# Nanobody Binding to the RutC Family Protein YoaB

Target, RutC family protein YoaB: MTIVRIDAEARWSDVVIHNNTLYYTGVPENLDADAFEQTANTLAQIDAVLEKQGSNKSSILDATIFLADKNDFAAMNKAWDAWVVAGHAPVRCTVQAGLMNPKYKVEIKIVAAV

Starting nanobody, numbered sequentially along the chain: QVQLVESGGGLVQPGGSLRLSCVASGFSDNSFSPTFIGWFRQAPGKEREGLSRISLLLPHYTSYSDSVKGRFTISRDNAKNTVYLQMNSLKPEDTAVYYCARIHRDKYSDSEKYYWGQGTQVTVSS

Predicted complex (target, then binder):
């Protein structure tokens, strides 16, 4: 199967698709917002990316959530719980990590079926 | 590769309205990184000022500077690859060259890269 790369840059691609599997990392656009709003924004971007590829959030296989501050765990989950489809939650890992833009409170990496 | 063409500038009386258009080519709405189309202006002797921006991926997400909030509205027509700036209640202080730009925000720093249009003159006077 051909590897499809979308918005390829010198150091990364925004989306990679191979064997009906999509790889994407979302970062928030709303840099001054709190973790709840940044999570909601990032999840909306994930929805839009999947929709453009004929997929949806029920097809997400794996989600890795990076939090700049572990105390934002409840706020992140509030946005996640409002968004996730009952019975279709992906495998999920949430960790605290320093993020490369100091205004990012959250970053979400996904692997999805397409 | 990326081309942005502004239009709709001109002379208008105070209190009037204009709608600026920014036609984008060389980019589609297929961007999956933090990317925006924004409107800026530059009056003689002043620095270029950011006015408004609209997310390419999430068109409902818009922002405005305090100087134009409530008077200017940004919108997008995906079918025409066009971003608009509706300018109402225009004042002499709004006189400037108006630019649209494609704004690419680096995912891993706070830096932004701008791809500028040529500009269109807006003059607000009696």

Every structure and binding outcome here comes from computation rather than from experiment.

## CDR1 and CDR3 around target D14

The first mutant carries S33L and is predicted to bind about as tightly as the starting nanobody, which remains the reference, meaning the best design so far. In CDR1, the binder's S33 hydrogen-bonds to target D14 through both its side chain and its backbone. Leucine keeps the backbone bond and rests against target D7 and D14, so a polar contact seems to be traded for packing of similar value.

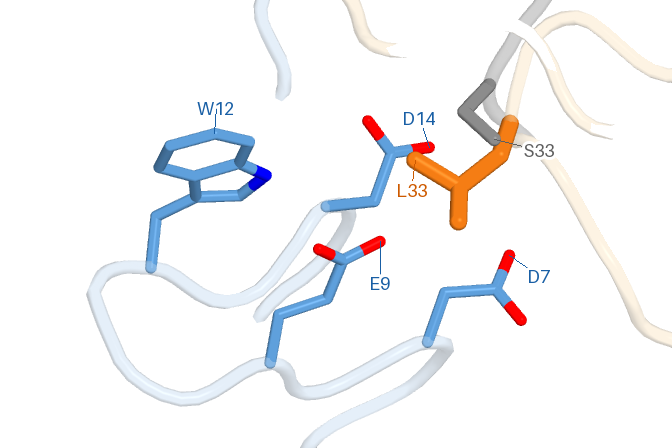
S33L beside target D7, E9, W12 and D14, with the old side chain in gray, the new one in orange and target residues in blue. Throughout, dashed lines are the polar contacts of just the one model drawn; the text goes by what most predictions agree on, which may be fewer bonds.

Next door, F32Y tightens predicted binding, and this mutant becomes the reference. The binder's F32 lies among target I6, V15, V49 and K52. Tyrosine retains these neighbors, also packs against target D7 and D14, and forms a hydrogen bond to target Q53. The likely advantage is that the ring still covers a largely nonpolar patch while the added hydroxyl finds a polar partner.

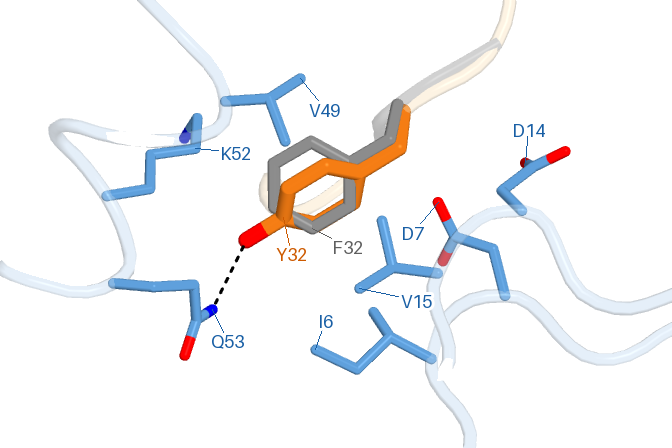
F32Y among target I6, V15, V49, K52 and Q53.

With K107S in CDR3, the nanobody is predicted to bind far more weakly than the reference. The binder's K107 makes a salt bridge with target D14, donates a hydrogen bond to the backbone of target T25 and lies along target V27. Serine preserves only a backbone hydrogen bond to target Y104. Lysine offers a hydrocarbon stem with a positive tip, and serine apparently replaces neither.

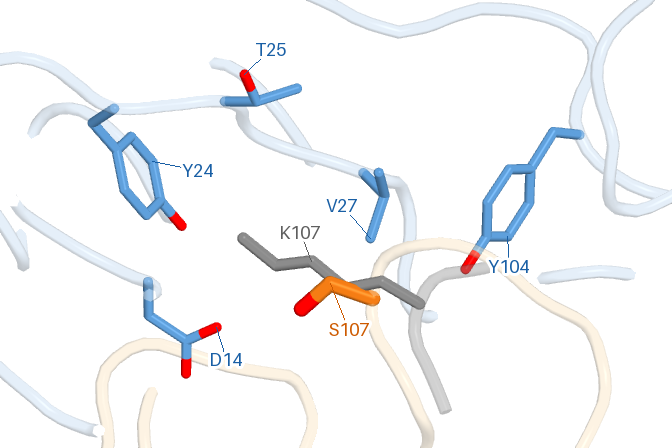
K107S with target D14, T25, V27 and Y104.

## CDR1 between target D7 and E29

The P34L mutant is predicted to bind more tightly and takes over as the reference, with F32Y carried along. Proline at this binder position touches target V27, whereas leucine extends to target E29 as well. Elsewhere, hydrogen bonds appear from binder S33 to target Y24 and from binder Y108 to target E107, although binder D106 comes close to the like charge of target E9. Wider coverage of the target loop plausibly explains the gain, perhaps helped by a freer backbone.

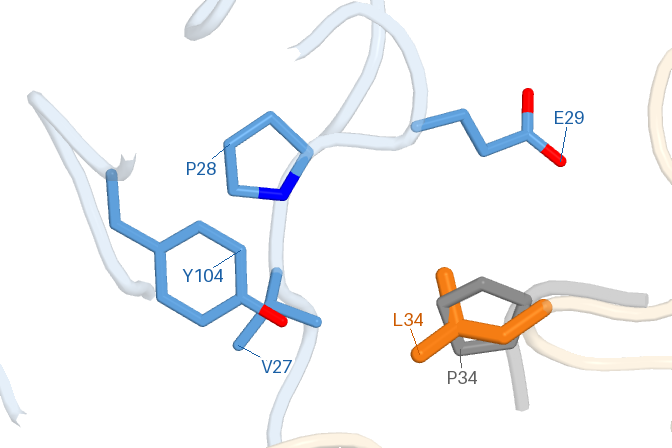
P34L next to target V27, P28 and E29.

On this background, S33L gives tighter predicted binding, and the reference now holds F32Y, S33L and P34L. The serine's hydrogen bonds to target D14 and Y24 give way to leucine packing against target D7, D14 and Y24, with a backbone hydrogen bond to D7. Binder N30 also settles against target I6 and pairs its backbone with that of target D7, and the close approach of binder D106 to target E9 disappears. The same mutation is neutral in the starting nanobody, so its value appears to depend on the neighboring residues.

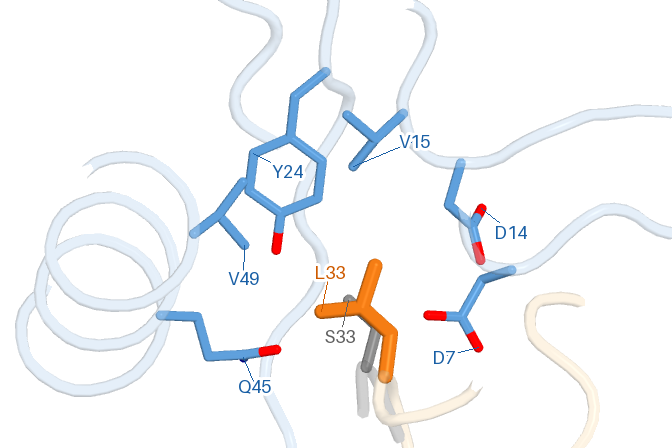
S33L with target D7, D14, V15 and Y24.

S31T leaves predicted binding essentially unchanged and is not kept. The binder's S31 only grazes target D7, while threonine packs against target I6 and D7 and hydrogen-bonds to D7 and D14. However, binder N30 loses its hold on target I6 and D7, and binder Y32 also leaves I6. Adjacent loop residues seem to be exchanging the same partners with no net benefit.

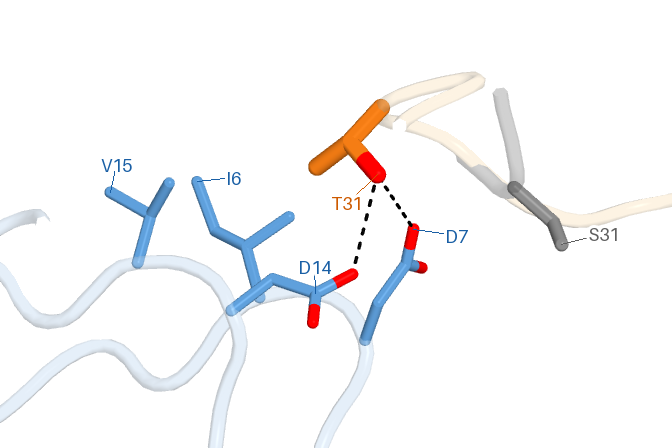
S31T near target I6, D7 and D14, with the old binder superimposed on the new pose.

Predicted binding becomes much weaker with L34I. The binder's leucine sits against target V27 and E29, but isoleucine hardly reaches either, and binder L33 loses its contact with target Y24. The two side chains are isomers of similar hydrophobicity, which points to shape as the cause. Isoleucine branches right beside the backbone, whereas leucine carries its bulk farther out.

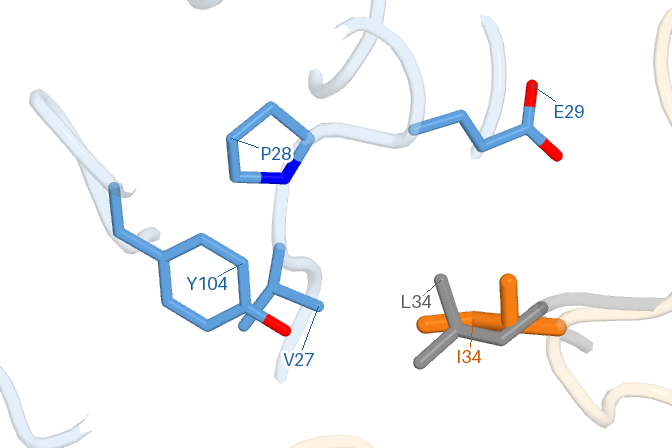
L34I facing target V27, P28 and E29.

## CDR2 and the acidic residues of the target

In CDR2, L58Q produces a mutant expected to bind far more weakly than the reference. The binder's L58 rests on A44 and Q45 in a target helix. Glutamine stays against Q45 but leaves A44, hydrogen-bonding to target E29 and N41 instead. An amide must shed water to make such bonds, so they probably repay little of the nonpolar contact lost at the helix.

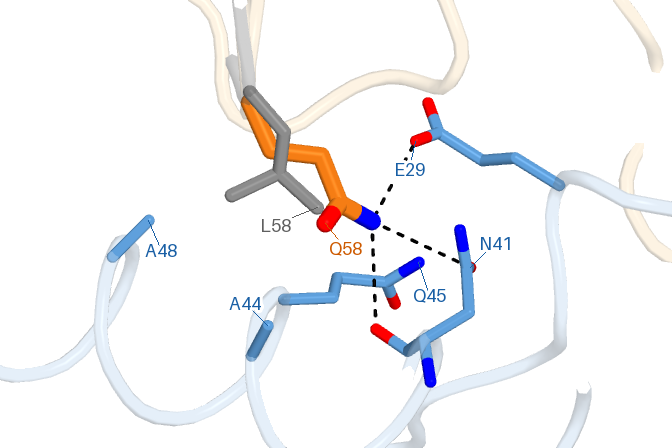
L58Q alongside target E29, N41, A44 and Q45.

K107Y weakens predicted binding. Tyrosine keeps much of what the binder's lysine provides, including packing against target V27 and hydrogen bonds to the target T25 backbone and to target Y104. It gives up the salt bridge with target D14 and the contact with target W12. A large neutral side chain thus seems able to occupy the site without satisfying its preference for positive charge.

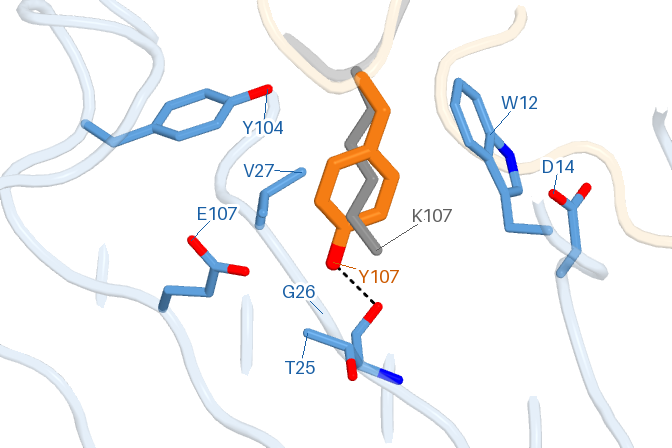
K107Y among target W12, D14, T25, V27 and Y104.

The S55K mutant is predicted to bind much more weakly. The binder's S55 hydrogen-bonds to target E29, and lysine forms a salt bridge with that same residue, which looks favorable in isolation. Yet binder L34 comes off target V27, binder L33 off target Y24, and binder L57 off target Q45. The longer side chain probably lacks room here and disturbs the surrounding packing.

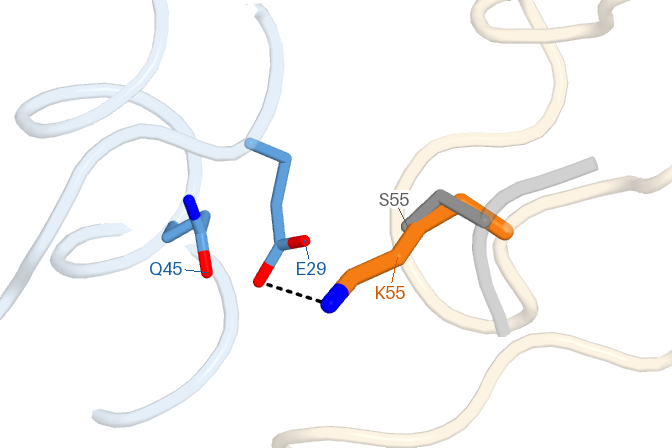
S55K with target E29 and Q45.

Back in CDR1, L33K also gives weaker predicted binding than the reference. Lysine forms salt bridges with target E9 and D14, but it lacks the leucine's packing against target Y24, and binder N30 disengages from target I6 and D7. Charge pairs at a protein surface compete with water, and here they appear to be worth less than the fit of leucine.

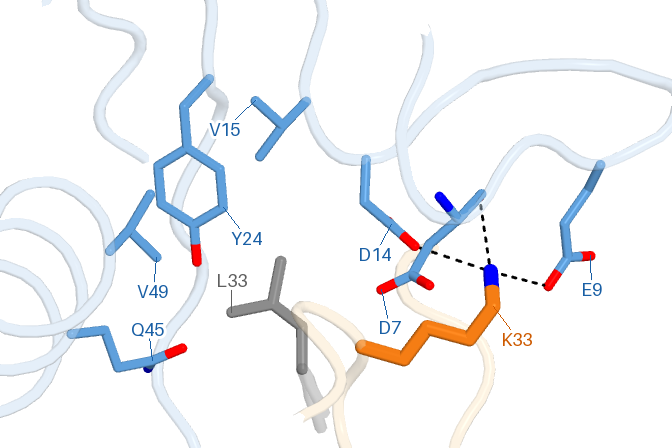
L33K near target D7, E9, D14 and Y24.

With F36K, the nanobody is expected to bind more weakly. The binder's F36 ring lies against target E29, whereas lysine scarcely meets that residue and forms no salt bridge with it. The hydrogen bond from binder R105 to the target E29 backbone is lost too. The ring may provide a firm surface for this target loop that a flexible chain cannot, even one of complementary charge.

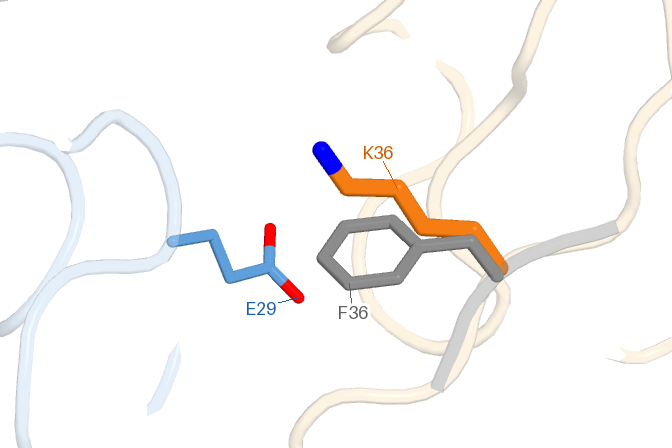
F36K beside target E29.

The L33G mutation lowers predicted affinity. With no side chain, glycine is left only marginally in touch with target D7 and D14, and both the packing against target Y24 and the backbone hydrogen bond to target D7 disappear. Binder N30 again releases target I6 and D7. Lost packing is the simplest explanation, and a more flexible loop may add to the cost.

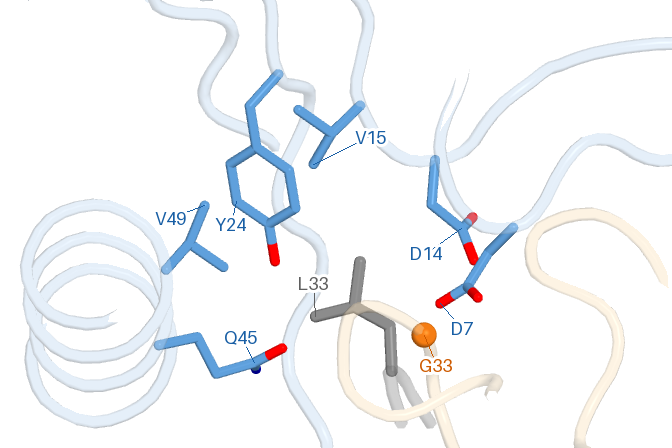
L33G with target D7, D14, V15 and Y24.

## The target helix and the region from I6 to D14

Y61S in CDR2 makes no appreciable difference to predicted binding, so the reference stands. The binder's Y61 leans on target N41, while serine only brushes target E29 and N41. No other contacts change. Since a whole aromatic ring can be removed with so little effect, this contact probably contributes little.

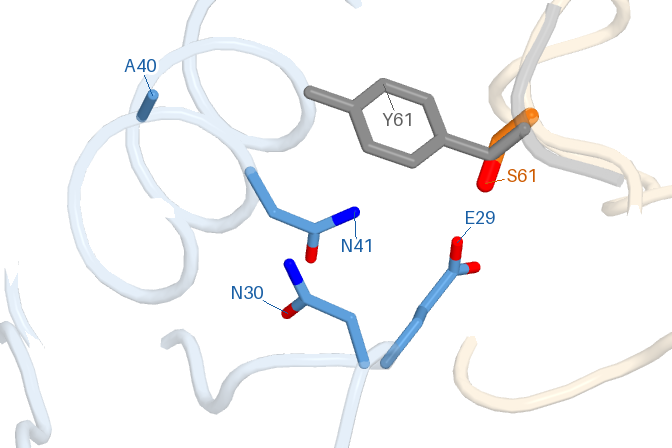
Y61S near target E29, N30, A40 and N41.

The H104N mutant, altered in CDR3, is predicted to bind more weakly. The binder's H104 hydrogen-bonds to target E9, but asparagine finds no lasting partner on the target. CDR1 shifts as well, with binder N30 and L33 losing their backbone bonds to target D7. Asparagine can also donate hydrogen bonds, so the problem may be its shorter reach or different geometry.

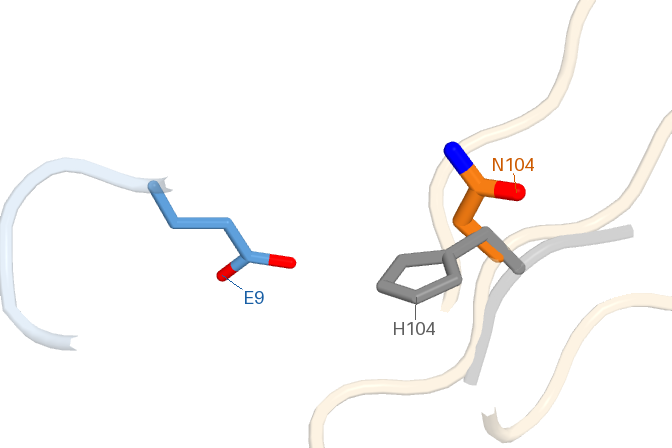
H104N opposite target E9.

L57F causes a large drop in predicted affinity. The binder's L57 fits along the target helix against Q45, A48 and K52, whereas phenylalanine contacts only A48. In CDR1, binder N30 and L33 also lose contacts with target D7. A rigid, flat ring seems to follow this surface less well than a branched aliphatic chain, despite being larger.

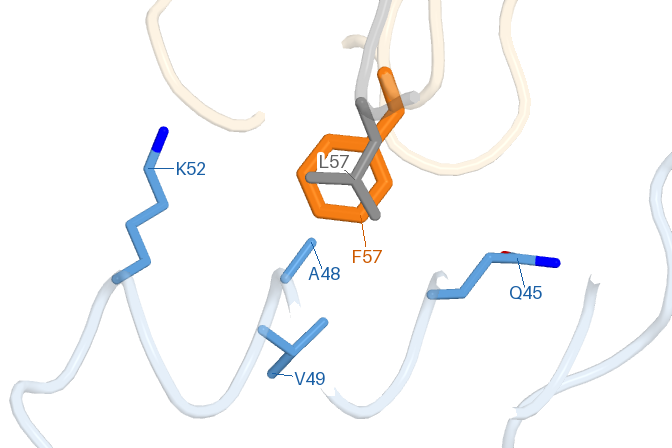
L57F against target Q45, A48, V49 and K52.

The charge reversal K107E is predicted to bind more weakly than the reference. Glutamate retains packing against target V27 and the backbone bond to target Y104, but loses the lysine's interactions with target W12, D14 and T25. Serine, tyrosine and glutamate all forfeit the D14 salt bridge, which suggests that it matters. The steeper loss with serine may reflect its failure to reach V27, although that mutant is compared with an earlier reference.

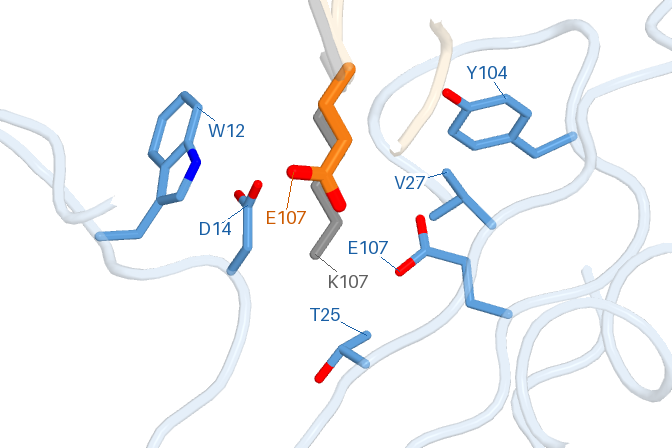
K107E among target W12, D14, T25, V27 and Y104.

With Y32Q, predicted binding stays about level, and the mutation is not carried forward. In the current reference, binder Y32 packs against target I6 and K52 and makes a backbone bond to target D7, but no longer bonds to target Q53. Glutamine makes only glancing contact with D7 and K52, while binder S31 gains hydrogen bonds to both. That rearrangement may compensate, though binder N30 and L33 also lose contacts, so the contacts do not fully explain the result.

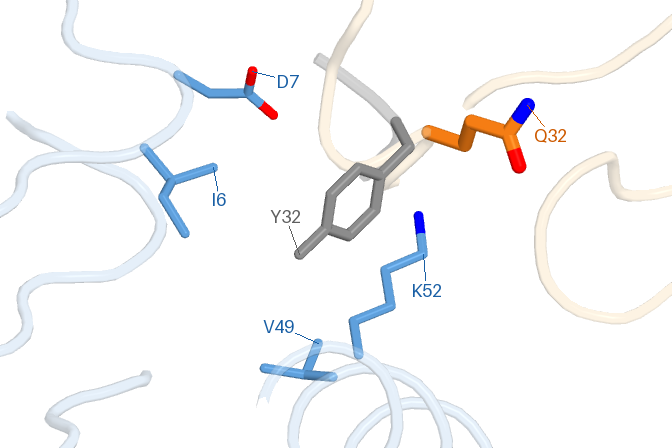
Y32Q with target I6, D7, V49 and K52.

## The interface as a whole

The best design of the series combines F32Y, S33L and P34L, all in CDR1. It is predicted to bind far more tightly than the starting nanobody, and its interface is modelled with confidence.

Final nanobody: QVQLVESGGGLVQPGGSLRLSCVASGFSDNSYLLTFIGWFRQAPGKEREGLSRISLLLPHYTSYSDSVKGRFTISRDNAKNTVYLQMNSLKPEDTAVYYCARIHRDKYSDSEKYYWGQGTQVTVSS

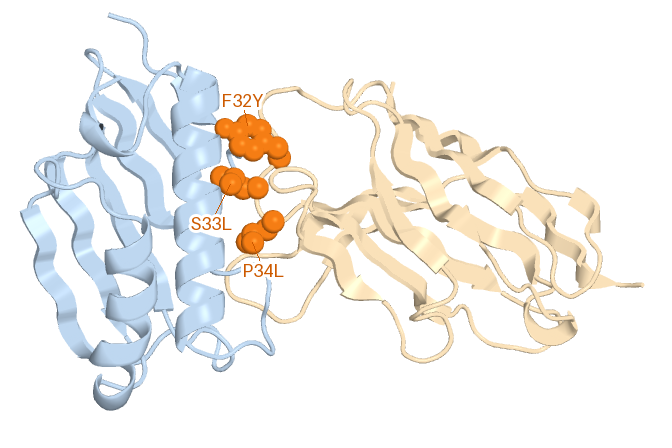
The whole final complex, with the target in pale blue, the binder in pale orange and the side chains of F32Y, S33L and P34L as orange spheres.

In CDR1, the predictions favor leucine at binder position 34, against target V27 and E29, and leucine at position 33, against target D7, D14 and Y24. The latter helps once Y32 and L34 are present. Tyrosine is preferred to phenylalanine at position 32 in the starting loop, although glutamine does about as well as tyrosine in the final one. Position 36 favors its aromatic ring over lysine.

In CDR2, the predictions favor leucines at binder positions 57 and 58 to cover the target helix, and a small hydrogen-bonding residue at 55 for target E29. In CDR3, they favor histidine at 104 for target E9 and lysine at 107, whose stem lies on target V27 while its charge meets target D14. Binder R105 and Y108 add contacts around target P28 to L31 and target W12, respectively, but no mutant tests them. Binder positions 31 and 61 tolerate the substitutions tried.

The changes to avoid, according to the predictions, are isoleucine at binder position 34, an aromatic ring at 57, a polar amide at 58, glycine at 33, asparagine at 104 and loss of the lysine at 107. Nor does the acidic surface of YoaB reward positive charge everywhere: lysine at 33, 36 or 55 weakens predicted binding, even where it forms a salt bridge. A charged side chain appears to help only where its shape also suits the packing around it.